Substitutions in a nanobody against a THAP4-like beta-barrel protein

The target is a THAP4-like heme-binding beta-barrel domain-containing protein from Asticcacaulis.

Target sequence: MYVRAYRSALGLGLSLALMVSVAQPGQAQPAPRPETLQAGLSGRWSGYLEYRDYQSNEAFRLPMVSYMSVAPDTVTVTRLSSFDDGPQTGMVFITTTTLYGDTGATSAMFRKGRVVEVVTDQARVARAVDAVHWTVIFERDGVDGGQESHIRETETRDGDTLTRLKEVKPLGGEDSAYVFRNITVLSRAPSVP

Starting nanobody, numbered sequentially along the chain: QVQLQESGGGLVQAGGSLRLSCAASGTIPRIDIIGWYRQAPGKQREWVAGINYSGRTSYADFVKGRFTISRDNAKNTVFLQMNSLKPEDTAVYYCNRHDDFFFTTDDPWGKGTQVTVSS

All structures and outcomes here are computed predictions, and none has been checked by experiment.

The first candidate modeled is F101Y+D106G, and it appears to enhance binding. In CDR3, the new tyrosine keeps the phenylalanine's place against target strand residues L49, F83, I94 and T184, though it loses M64 and S81. This largely nonpolar patch seems to suit either ring. Binder position 106 only grazes the target before and after, and the contacts do not reveal which substitution helps. Both enter the baseline, the best design so far.

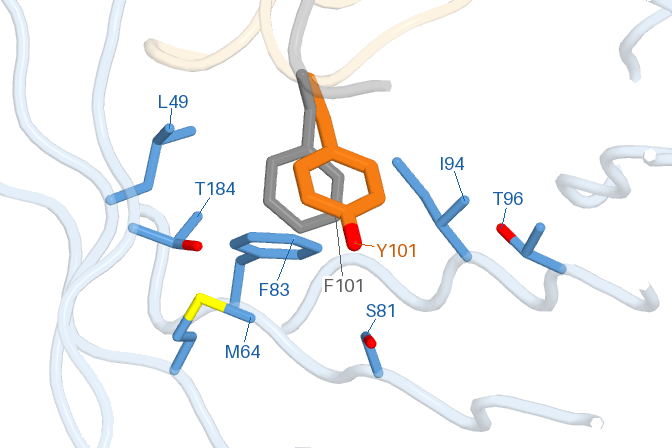
F101Y with the old side chain in gray, the new one in orange, and target residues including L49, F83, I94 and T184 in blue. Here and below, any dashes link polar atoms that lie close in one sampled model; the text follows the consensus of the predictions, so the two can differ.

With I31R+F102L, the binder's hold is predicted to loosen sharply. In the baseline, I31 of CDR1 nestles among target L49, L62, F83 and V92, while F102 of CDR3 rests on target M109. The candidate cannot be placed reliably, but forcing a charged arginine into a hydrophobic cluster is a plausible cause. Neither substitution is kept.

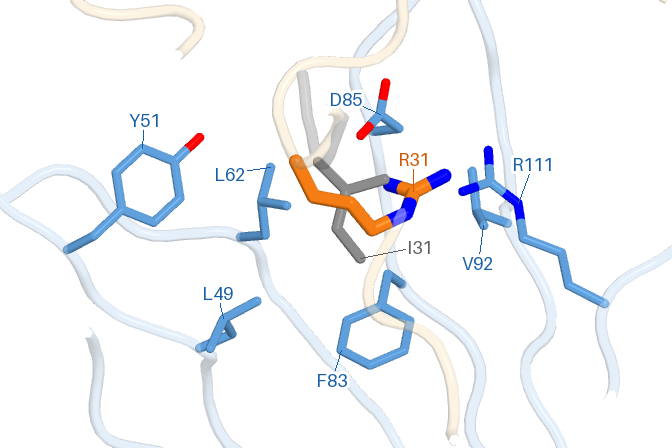
I31R, overlaid on the baseline pose, with target residues including L49, L62, F83 and V92.

In silico, S54D+T105L should lower affinity. Leucine at CDR3 position 105 touches target E117 and V143 but loses the threonine's hydrogen bonding to E117, probably a poor trade beside a carboxylate. Meanwhile CDR2 position 54 moves from target D53 to F60, which binder Y53 no longer reaches. Either change could be responsible, and the baseline stands.

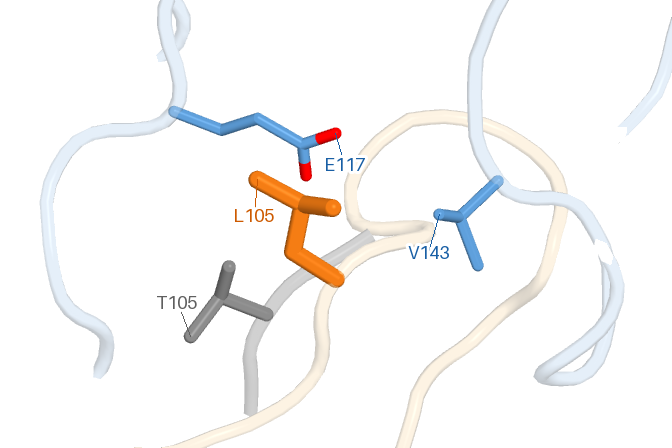
T105L with target E117 and V143.

The R56S+D107S candidate's affinity is estimated to be close to the baseline's. In CDR2, serine 56 removes a positive charge near target R181 and hydrogen bonds to the backbone of target Y54. In CDR3, serine 107 replaces a salt bridge to target R114 with a hydrogen bond. Relief at one site may offset a loss at the other, and the pair is not adopted.

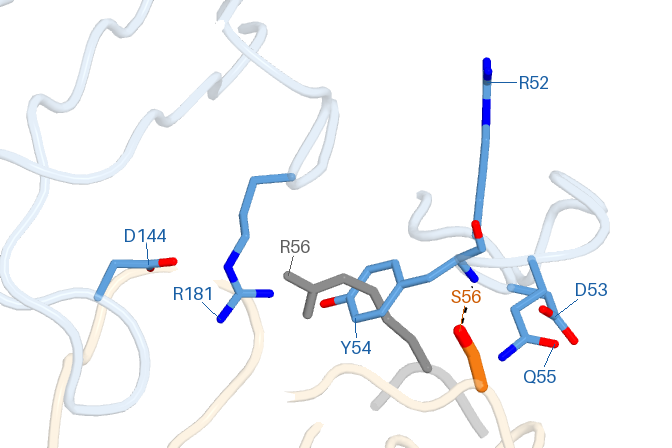
R56S with target residues including D53, Y54 and R181.

The binder with T57S+Y101H roughly matches the baseline in predicted affinity. Histidine 101 keeps target L49 and gives up F83, I94 and T184, instead meeting Y51 and hydrogen bonding to N182. Binder F102 moves from target M109 onto F83 and I94, perhaps covering for the smaller, more polar ring. Position 57 in CDR2 remains peripheral. The baseline is unchanged.

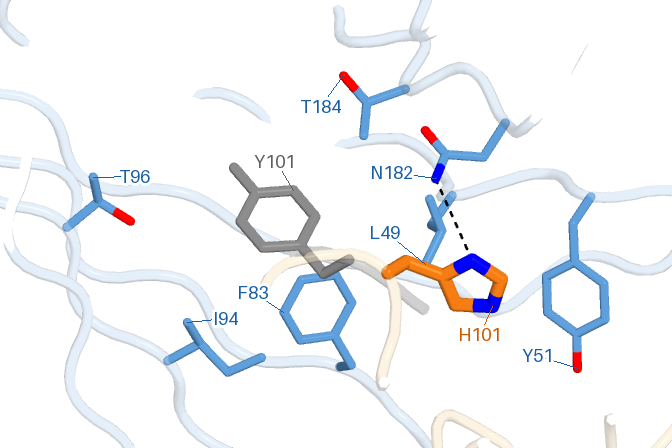
Y101H with target residues including L49, Y51, F83 and N182.

For R30F+S54R, computed binding goes down. CDR1 position 30 keeps its backbone hydrogen bond to target D85 and adds one to Y51, but leaves F60 and L62, and neighboring binder I31 loses target V92. Arginine 54 swaps contact with target D53 for a salt bridge to E58. The lost nonpolar contacts may outweigh these polar gains, and both substitutions are dropped.

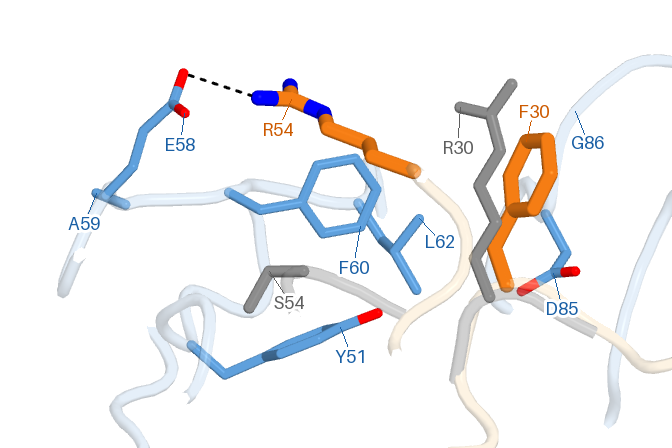
R30F+S54R with target residues including E58, F60, L62 and D85.

Modeled next is D100V+F103G, which appears to strengthen binding. Valine 100 preserves the aspartate's contact with target Y51 and its backbone hydrogen bond to N182, so neither requires a charge. Glycine 103 gives up a ring that lay against target I94, M109, F110, R111 and E117. Further along CDR3, G106 gains a main-chain hydrogen bond with target V115. Shedding an interfacial charge or freeing the loop could explain the gain, but the two cannot be separated. This becomes the baseline.

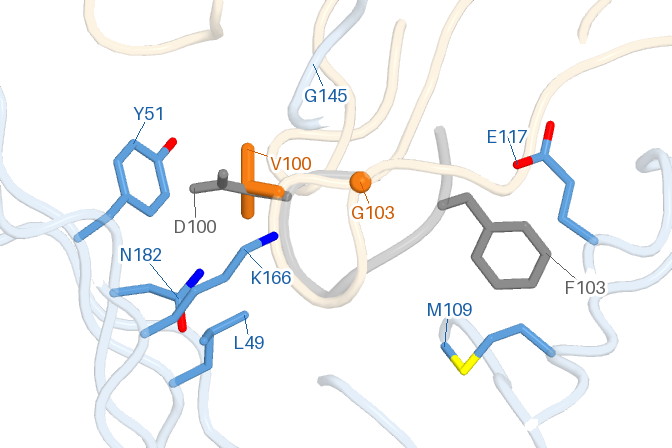
D100V+F103G with target residues including Y51, M109, E117 and N182.

Once P29L+Y101T is present, the binder's grip is expected to weaken greatly. Leucine 29 in CDR1 retains target T89 and adds D85. Threonine 101 keeps target L49 but loses F83 and T184, suggesting that it is too short to stand in for a ring. Losing the proline's rigidity may also matter. The candidate is set aside.

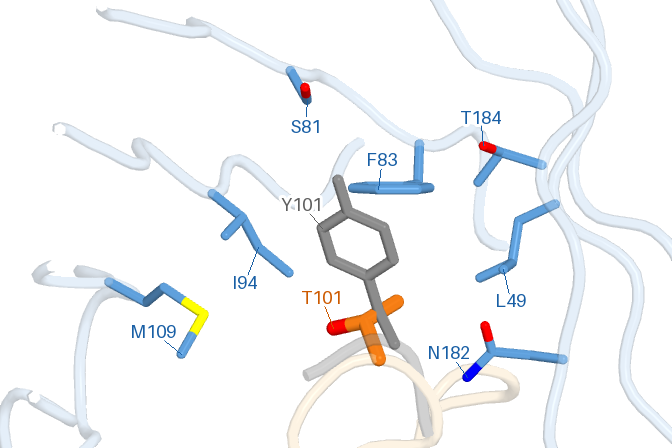
Y101T with target residues including L49, F83 and T184.

By calculation, D32S should reduce affinity. The CDR1 aspartate forms salt bridges with target R111 and R114, whereas serine makes no lasting contact. Binder D99 takes up both arginines but leaves target I94 in doing so. This basic patch seems better served by an acid at position 32, and D32 stays.

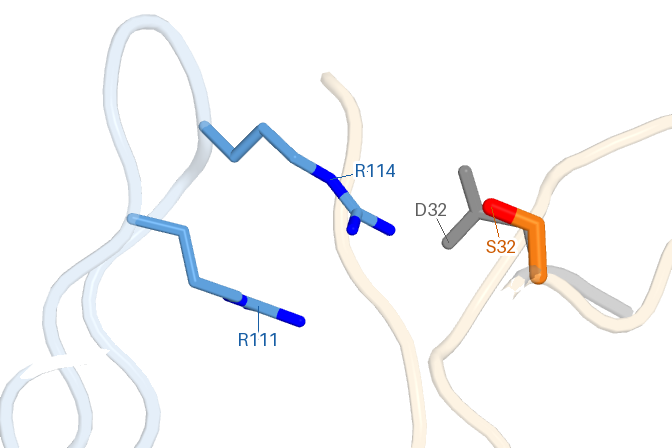
D32S with target R111 and R114.

The estimated affinity of I31V+P108H is far below the baseline's. Valine trims a carbon from the side chain seated among target L49, L62, F83 and V92, and histidine replaces a CDR3 proline that leans on target V115. No dependable pose emerges, so poorer filling and an altered loop shape are only possibilities. Neither change is retained.

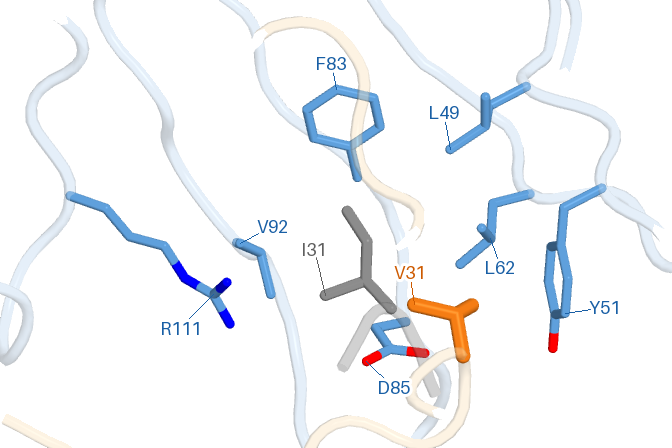
I31V with target residues including L49, L62, F83 and V92.

The binder carrying D32K+Y53E is predicted to underperform the baseline by a wide margin. Lysine reverses the charge that paired with target R111 and R114, while glutamate replaces the CDR2 tyrosine lying against target F60. Again the binding geometry is uncertain, but repulsion from the arginines would fit the result for D32S. The baseline remains.

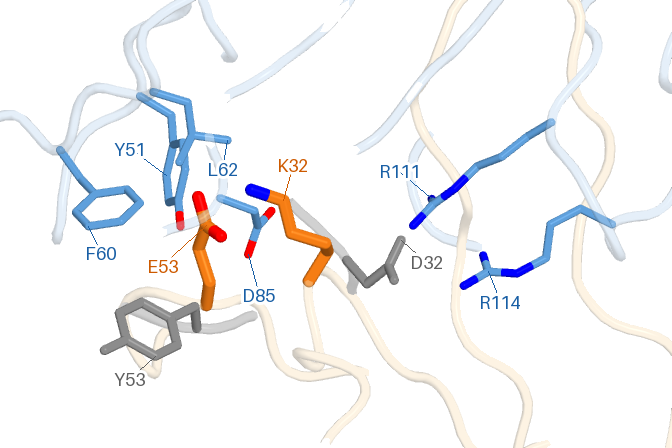
D32K+Y53E, overlaid on the baseline pose, with target residues including F60, R111 and R114.

With F102L alone, predicted binding goes up. Leucine keeps target M109 and lets go of V119, while binder T105 gains contact with target R111 and R114, including a backbone hydrogen bond to the latter. A smaller hydrophobic side chain may let CDR3 settle closer. The result also points toward I31R as the problem in I31R+F102L, although the surrounding loop differs there. F102L joins the baseline.

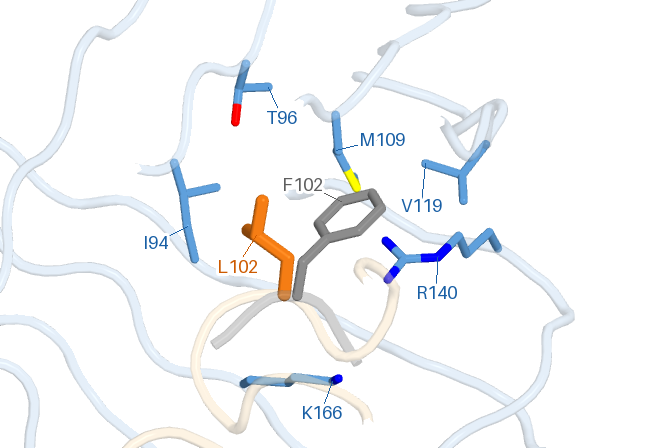
F102L with target residues including I94, M109 and V119.

When Y101W is modeled, it appears to leave binding essentially unaffected. Tryptophan retains the tyrosine's contacts with target L49, M64, F83, I94 and T184, adding S81 and a backbone hydrogen bond to N182. The patch apparently has room for a larger ring without rewarding it, so tyrosine stays.

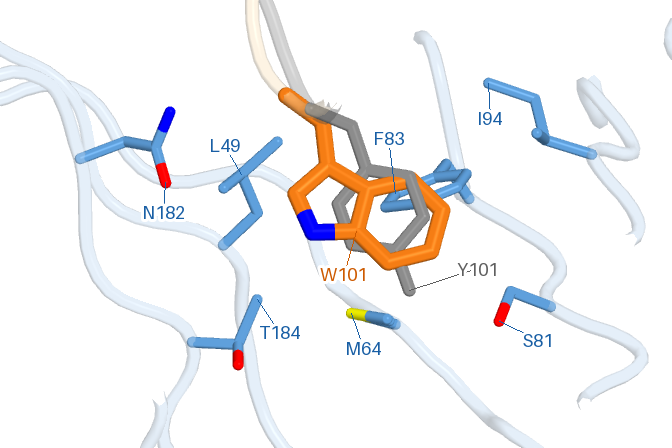
Y101W with target residues including L49, M64, S81, F83 and N182.

Given N52S+D99E, the binder's hold is predicted to slacken. The shorter serine in CDR2 only brushes target Y51, where asparagine rested firmly. Glutamate 99 in CDR3 still meets target I94, but binder T105 loses its packing against target R111 and R114, and binder P108 comes off target V115. Either loop could account for the decline, and the pair is discarded.

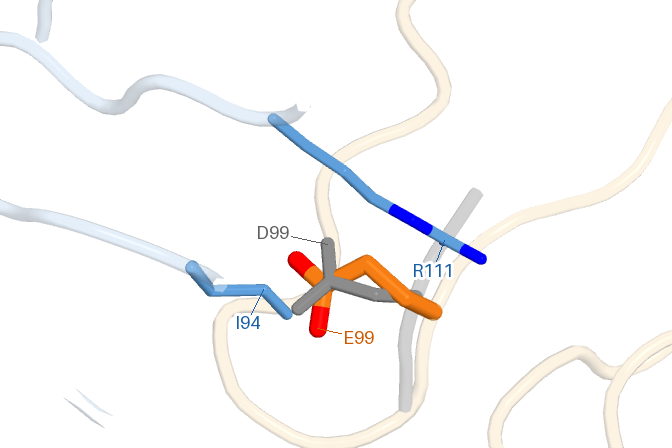
D99E with target I94 and R111.

In silico, P29T should lower affinity substantially. Threonine leaves target T89 for V92 and a hydrogen bond to R111, and the whole binder shifts. Binder T27, I31 and framework W47 lose target Q88, V92 and Q147, respectively, and new contacts elsewhere do not appear to compensate. Proline probably holds CDR1 in shape, which would also fit P29L+Y101T. P29 is retained.

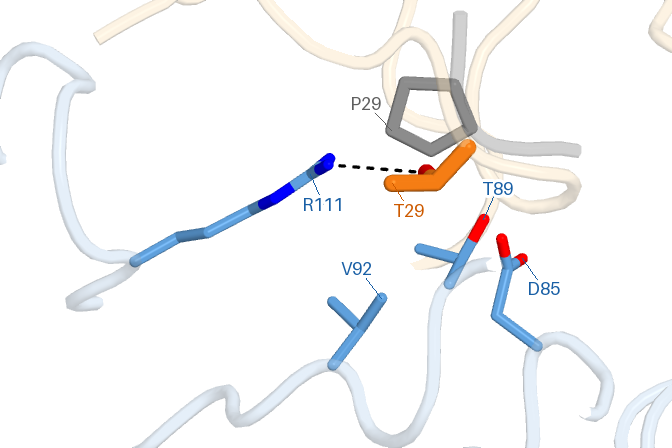
P29T with target D85, T89, V92 and R111.

The affinity of I31T+S54D is estimated to be much lower than the baseline's. Threonine 31 keeps the backbone hydrogen bond to target D85 and finds R111, but abandons L49, L62, F83 and V92. Aspartate 54 again moves from target D53 to F60. Vacating the hydrophobic cluster is a likely cost, although S54D has now appeared in two poorer candidates and may contribute. Neither is carried forward.

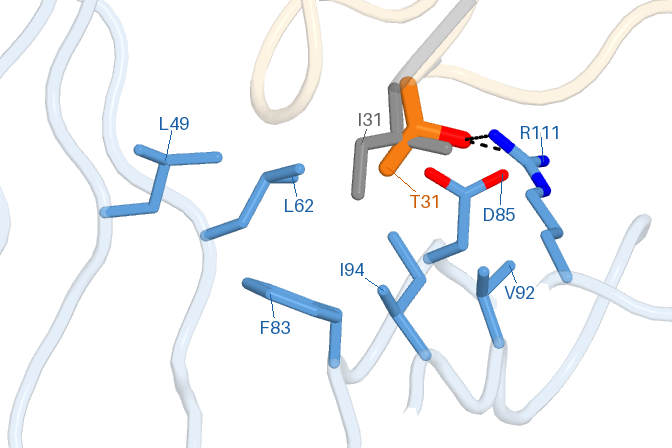
I31T with target residues including L49, L62, F83, V92 and R111.

The best design overall is D100V+F101Y+F102L+F103G+D106G, with every change in CDR3, and it is predicted to bind far better than the starting nanobody.

Final sequence: QVQLQESGGGLVQAGGSLRLSCAASGTIPRIDIIGWYRQAPGKQREWVAGINYSGRTSYADFVKGRFTISRDNAKNTVFLQMNSLKPEDTAVYYCNRHDVYLGTTGDPWGKGTQVTVSS

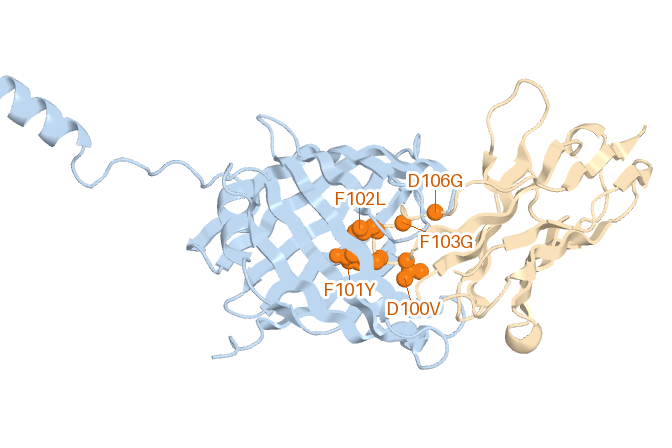
The final complex, with the target in pale blue, the binder in pale orange and the side chains that differ from the start as orange spheres.

The predictions favor a binder that covers the target's nonpolar strand surface around L49 and F83 from both CDR1 and CDR3. That means isoleucine at 31, supported by proline at 29, and a ring at 101, where tryptophan does about as well as tyrosine and histidine seems tolerated. Against target M109, leucine at 102 is preferred to phenylalanine. Valine at 100 and glycines at 103 and 106 belong to favored combinations, though their individual effects are unknown.

At target R111 and R114, the predictions favor aspartate at binder position 32, with T105 making further contacts. They argue against removing that acid or replacing P29 and, less directly because the changes come in pairs, against a positive charge at 32, a smaller or polar residue at 31, threonine at 101 or a charge at 54. A new hydrogen bond or salt bridge is not expected to be an improvement when it comes at the cost of CDR1's hydrophobic contacts.